A helical minibinder on the strands of Asp-hemolysin

The surface of Botrytis Asp-hemolysin that this binder covers is a patch of strands bordered by loops. Small nonpolar side chains lie along the strands, with acidic and basic residues nearby. The binder, a 64-residue miniprotein, lays two helices against this patch.

Target sequence: MPGNQLDGYGDWVVLHIINSMMSAQIEIKNVYLKHGKFHEMGNKDAEVSPATVNTYTIAPNTAKDIPSCGRASALYGTEGNVEVWAEGTKICKLFWSDPYSGNNDFQVQDYKMGPDSPYVVAVGDWNRSGGSLGNVHVEIAKKG

Starting binder sequence: MKEEQLKEIVERFFSLVKRNTESFFEDMKNAKSEEDKKKIEKQFENRIYAAIFMFFFKLYQLFN

Structure prediction before any mutation:
Amino acid sequence: MPGNQLDGYGDWVVLHIINSMMSAQIEIKNVYLKHGKFHEMGNKDAEVSPATVNTYTIAPNTAKDIPSCGRASALYGTEGNVEVWAEGTKICKLFWSDPYSGNNDFQVQDYKMGPDSPYVVAVGDWNRSGGSLGNVHVEIAKKG
Amino acid sequence: MKEEQLKEIVERFFSLVKRNTESFFEDMKNAKSEEDKKKIEKQFENRIYAAIFMFFFKLYQLFN
């Protein structure tokens, strides 16, 4: 009998978004989920809609977790993107791909003019091999 | 405790540099064109810049 465990739950990511700006809040916008689901932190059975995630804000000097995983018994894992906005402008798009099979990927997209941007985006480790992407730290600061 | 915070800031900085350097070499190994290589190099420069900025930014916060 093949294992019919919750295989999709093994394909997961937590976007740990740290707002290191002193006065600007982050707004999560244009949420897109190609595969998988968002869920409550620590409870993969408690699904959170993309529409709900699209309302998220992150106050100055705070952080927020946006977890996602594959759907139970699905062979697609989790893949999607969210946009990070502040002060009425897009800072970047965060793309993740944790497929059921194959290597994981995480990208910061649409981050215009890196050093020339008023914002700084620092990205921590992620697991590039199969399995979960893990907790990906993304820290946003403002130059001045 | 400032000592613990300082250690975390330093460890975070070196972790960022190490992991982004590893990603850079892996991405360059898999690059298929000169255009891809230029994009990978620019991404690496941006990520190292961000690591350096965050290191000093957090040091200033800790001691101010």

Every structure and every effect on binding described here is computed by a prediction model, and none is measured. Each mutant is made from the template, the best design so far, which is initially the starting binder.

The first mutation, p.Asn46Gln, lengthens a helix 2 side chain that only grazes the target's Gly114 and Pro115. All told, the mutant is predicted to bind about as well as the template. Gln46 lies against the target's Tyr111 and Met113, but these contacts appear to add little, and Asn46 stays.

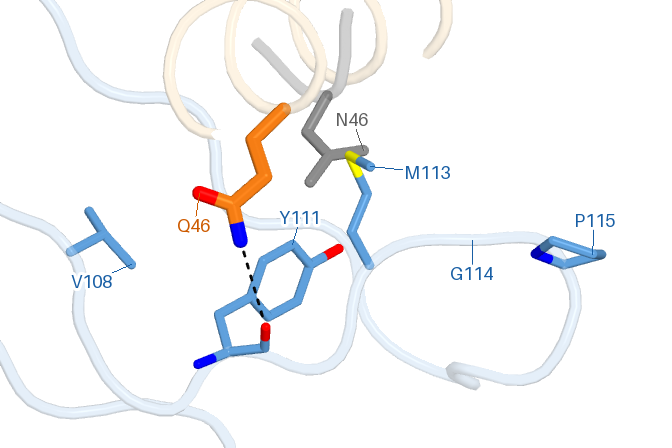
The p.Asn46Gln site, with the old side chain in gray, the new one in orange and target residues, including Tyr111, Met113, Gly114 and Pro115, in blue. These views use one predicted model apiece and draw its polar contacts as dashes; some don't hold up in repeat predictions, and the text doesn't count them.

Also in helix 2, p.Lys42Arg replaces a lysine that has no lasting contact with the target. On this prediction, the exchange would make binding scarcely different. The model cannot place Arg42 reliably, so no structural explanation is available, and the template is unchanged.

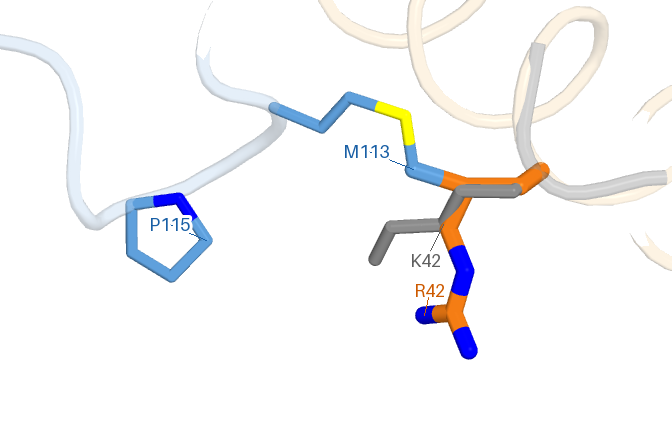
The p.Lys42Arg site with the target's Met113 and Pro115.

Here p.Glu26Ile is examined, at a helix 1 glutamate that brushes the target's Arg128. Predicted binding is essentially unaffected. Ile26 rests against the same arginine, perhaps trading a weak charge attraction for a modest nonpolar contact. The mutation is not kept.

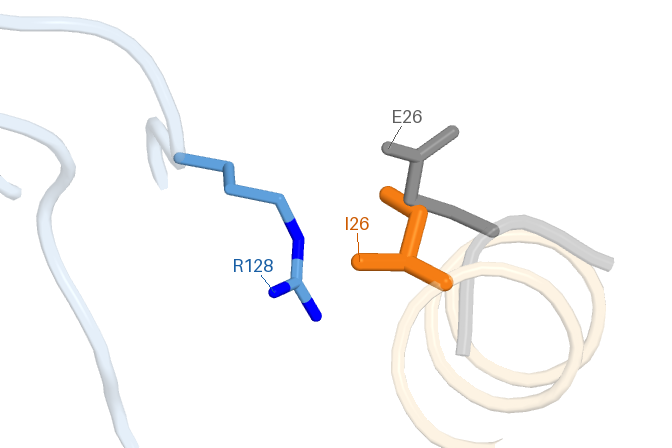
The p.Glu26Ile site with the target's Arg128.

Arg12, in helix 1, makes only glancing contact with the target's Gly124 and His137. If the binder takes on p.Arg12Tyr, its engagement with the target is expected to be greatly enhanced. Tyr12 forms a hydrogen bond with the target's Glu139, and its rigid ring probably holds the hydroxyl where the carboxylate can accept it. This mutant becomes the template.

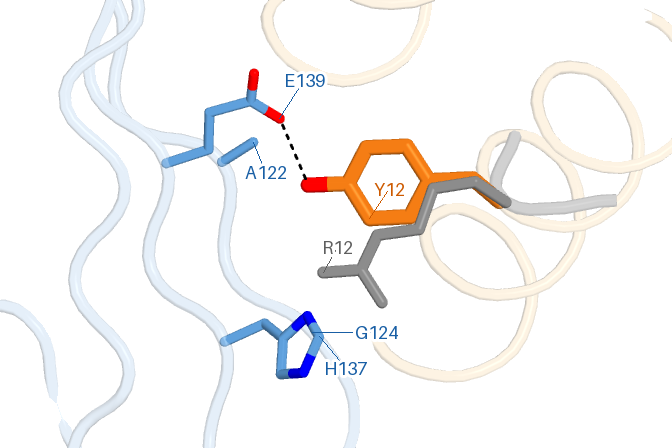
The p.Arg12Tyr site with the target's Gly124, His137 and Glu139.

The mutation p.Ala50Met enlarges a helix 2 residue that sits against the target's Ala122. Following this change, the modelled complex shows severely impaired binding. The position of Met50 is uncertain, but two facing alanines suggest a close approach of helix to strand, with little room for a long side chain. Ala50 is retained.

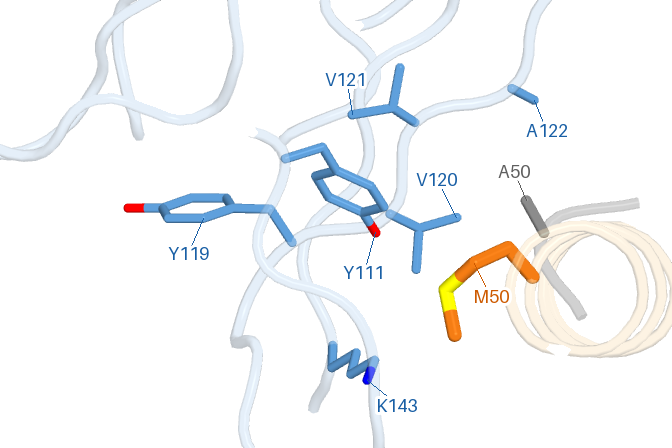
The p.Ala50Met site with the target's Val120, Val121 and Ala122.

In helix 1, p.Leu16Met alters a leucine in light contact with the target's Ala122, Val123 and Gly124. Overall, this mutant is predicted to bind far more weakly. Met16 does settle against the target's Val123, so the contacts do not explain the loss. The template keeps its leucine.

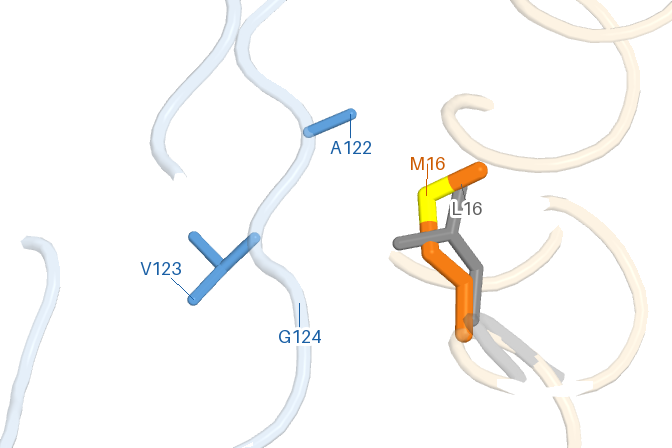
The p.Leu16Met site with the target's Ala122, Val123 and Gly124.

With p.Tyr12Lys, a positive charge replaces the binder tyrosine that hydrogen-bonds to the target's Glu139. By this prediction, binding would be much weaker. Lys12 finds no stable partner, although it could in principle pair with the glutamate. As with the original arginine, charge on a flexible chain seems a poor substitute for a well-placed hydroxyl, and Tyr12 stays.

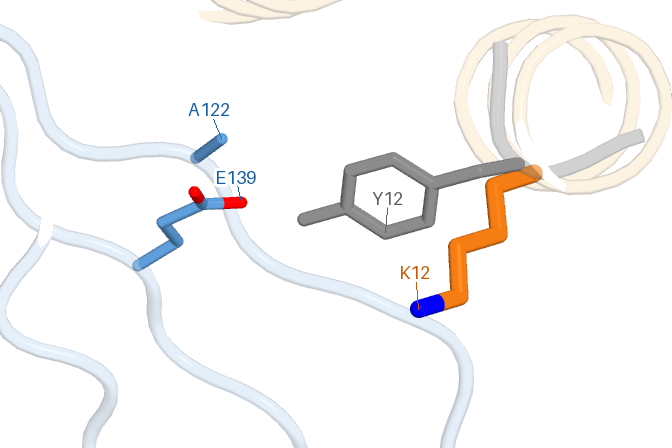
The p.Tyr12Lys site with the target's Ala122 and Glu139.

Next, p.Phe53Pro is examined, at a helix 2 ring that lies on the target's Val120 and Lys143. Computed binding is sharply diminished. No dependable placement emerges for Pro53. Proline removes the aromatic surface and lacks the backbone amide hydrogen that a helix uses, and either could account for the result. The mutant is set aside.

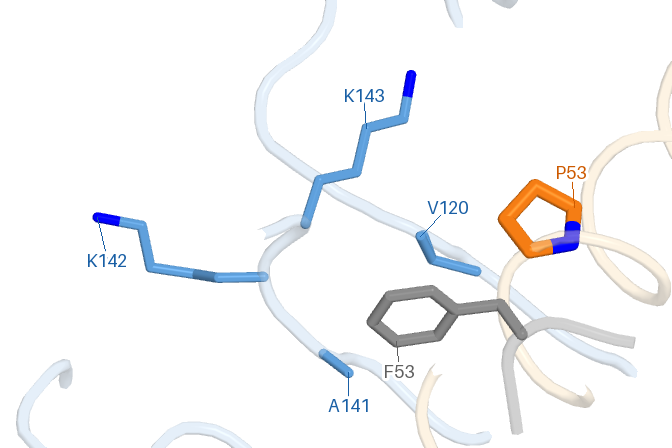
The p.Phe53Pro site with the target's Val120, Ala141 and Lys143.

The same phenylalanine, with its contacts to the target's Val120 and Lys143, can also be exchanged for a larger ring. If the binder takes on p.Phe53Trp, its engagement is expected to be impaired, though less than with proline. Trp53 keeps both contacts and reaches the target's Ala141 and Lys142. The binder's Tyr49 gains a hydrogen bond to target Lys143, while its Met54 loses contact with target Ala122. The extra bulk may disturb the close fit nearby, and Phe53 remains.

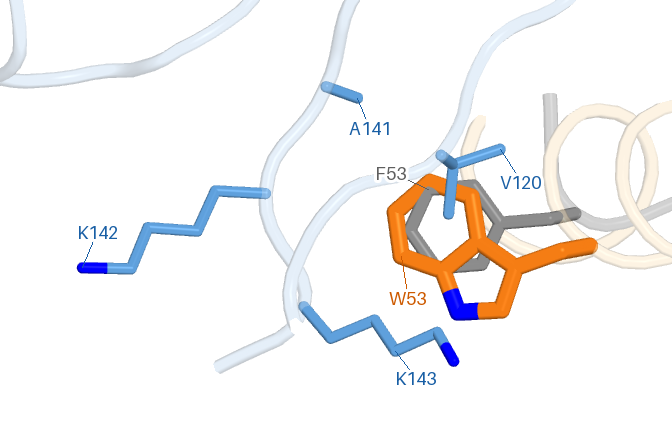
The p.Phe53Trp site with the target's Val120, Ala141, Lys142 and Lys143.

One turn along helix 2, p.Phe57Leu replaces a ring that leans on the target's Ser20. After this mutation, the complex shows improved binding in the model. Leu57 only skims the target's Ser20 and Ala141, but the binder's Phe53 now meets Ala141, and its Arg19 no longer lies near the like charge of target Arg128. A smaller side chain may let the binder seat itself better. This mutant becomes the template.

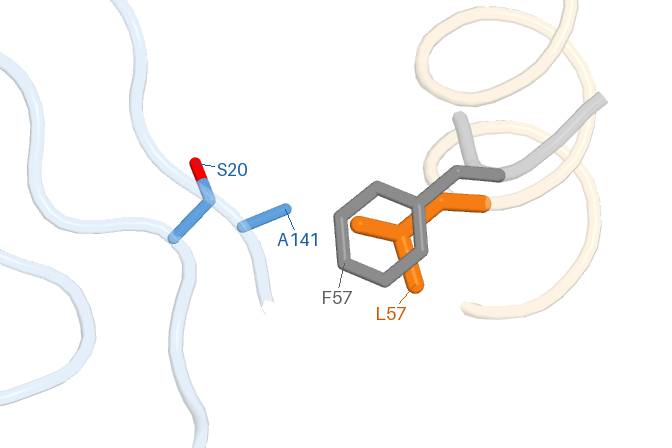
The p.Phe57Leu site with the target's Ser20 and Ala141.

The mutation p.Asn46Tyr revisits a binder asparagine that, in this template, contacts the target's Met113. All told, the mutant is predicted to bind much as before. Tyr46 spreads over the target's Tyr111, Met113 and Gly114 and hydrogen-bonds to the backbone of its Val121. As with glutamine, added contact brings no evident benefit, which suggests a tolerant position. Asn46 is kept.

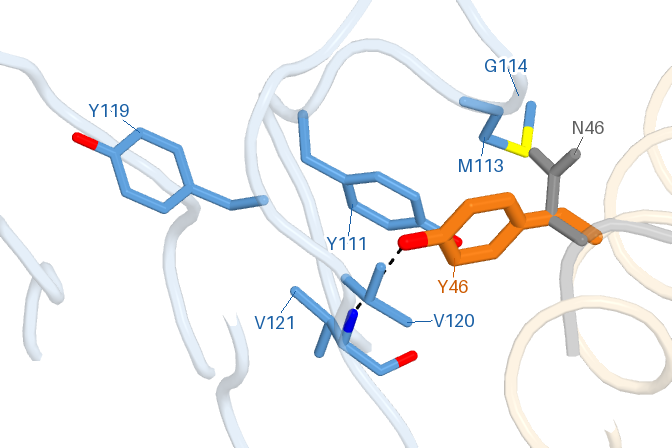
The p.Asn46Tyr site with the target's Tyr111, Met113, Gly114 and Val121.

In helix 1, p.Asp27Asn changes an aspartate that forms a salt bridge with the target's Arg128. On this prediction, the mutation would make binding weaker. Asn27 still hydrogen-bonds to the arginine and is nearly the same size, so the missing charge is the likely cause. Asp27 stays.

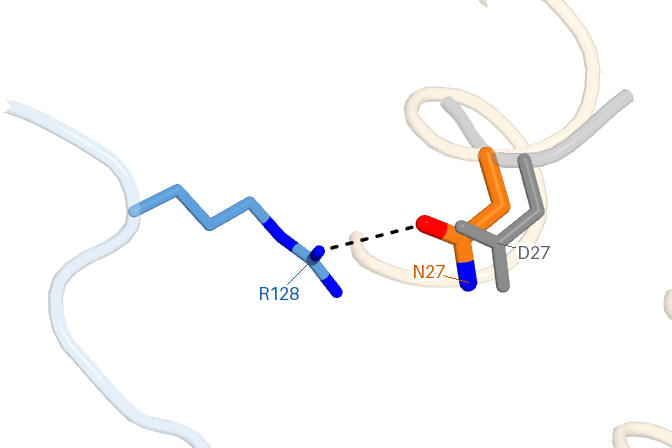
The p.Asp27Asn site with the target's Arg128.

Here p.Arg19Lys is considered, at a helix 1 arginine that lies against the target's Asp125 and forms a salt bridge with it. Predicted binding is enhanced. Lys19 makes the same interactions, so the contacts leave the gain unexplained, although a slimmer cation may be easier to accommodate. The mutation joins Tyr12 and Leu57 in the template.

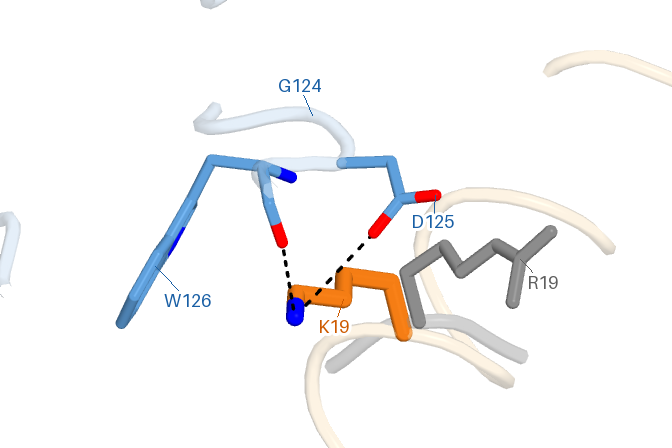
The p.Arg19Lys site with the target's Gly124, Asp125 and Trp126.

The binder's Tyr12 still hydrogen-bonds to the target's Glu139. Should the binder take on p.Tyr12His, its engagement is expected to be badly impaired. His12 holds no persistent contact, and a hydrogen bond gained between binder Ser23 and target Arg128 does not make up the difference. Histidine offers both a ring and a donor but is probably too short to reach the glutamate. Tyr12 is retained.

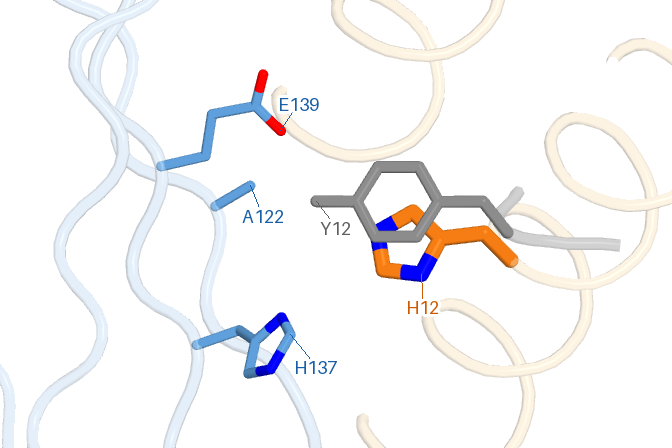
The p.Tyr12His site with the target's Ala122, His137 and Glu139.

In helix 2, p.Arg47Lys replaces an arginine that rests on the target's Val123. Following the exchange, the modelled complex shows far poorer binding. Lys47 has no regular partner on the target. The binder also loses the hydrogen bond from its Asn20 to the backbone of target Val123, along with the contacts of its Lys42 with target Met113 and its Asn46 with target Tyr111. The longer, flat-tipped arginine may help keep both helices in register, and it stays.

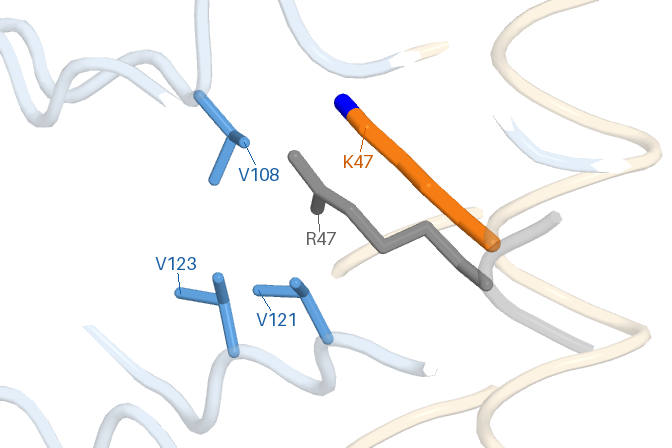
The p.Arg47Lys site with the target's Val108, Val121 and Val123.

The mutation p.Asp27Ser puts a small hydroxyl side chain in place of the binder aspartate paired with the target's Arg128. On balance, this mutant is predicted to bind more weakly. Ser27 hardly reaches the arginine, and binder Asn46 parts from target Tyr111. Together with the asparagine result, this points to the value of a negative charge here, and the template keeps Asp27.

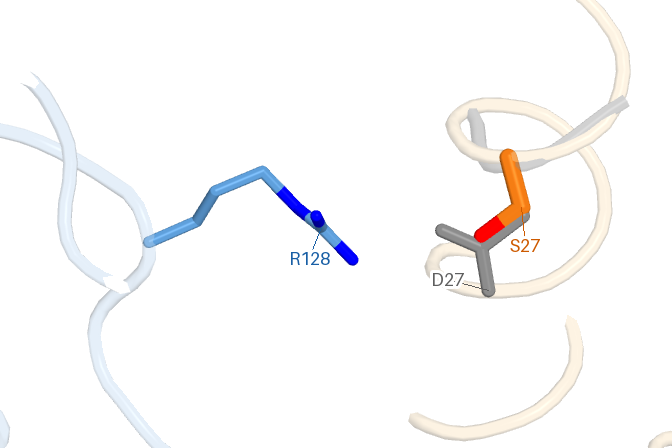
The p.Asp27Ser site with the target's Arg128.

The best design overall is p.Arg12Tyr + p.Arg19Lys + p.Phe57Leu. It is predicted to bind far better than the starting binder, and its interface is modelled with confidence.

Final binder sequence: MKEEQLKEIVEYFFSLVKKNTESFFEDMKNAKSEEDKKKIEKQFENRIYAAIFMFFLKLYQLFN

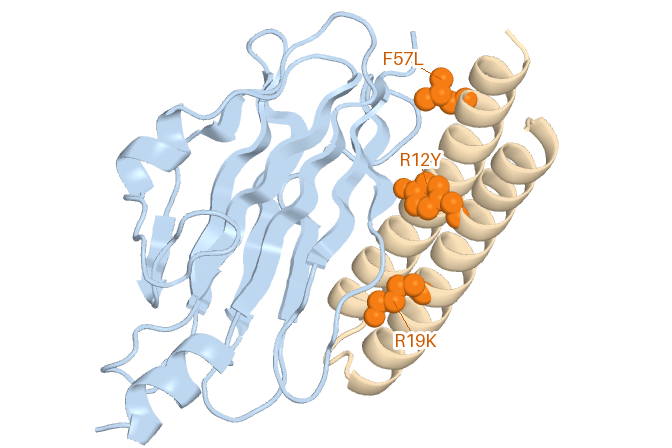
The whole final complex, with the target in pale blue, the binder in pale orange and the side chains from p.Arg12Tyr + p.Arg19Lys + p.Phe57Leu as orange spheres.

Against this target, the predictions favor a closely fitted nonpolar center, in which the binder's Ala50, Phe53 and Met54 cover the target's Val120, Ala122 and Ala141. Among the side chains tried, the binder does best with a small one at position 50, phenylalanine at 53 and leucine at both 16 and 57.

Around that center, they favor polar groups matched in reach as well as charge: tyrosine at binder position 12 for the target's Glu139, lysine at 19 for its Asp125, an acid at 27 for its Arg128 and arginine at 47 against its Val123. The binder's Lys58 also pairs with target Glu139, its Tyr49 meets target Lys143 and its Asn20 bonds to the target backbone, although these residues, like Met54, are untested by mutation. Binder positions 26, 42 and 46 accept the changes tried without clear gain.

The predictions disfavor extra bulk in the center, proline within the contact helix and a neutral residue at binder position 27. They also argue against treating similar side chains as interchangeable, since arginine to lysine improves modelled binding at position 19 and greatly weakens it at 47.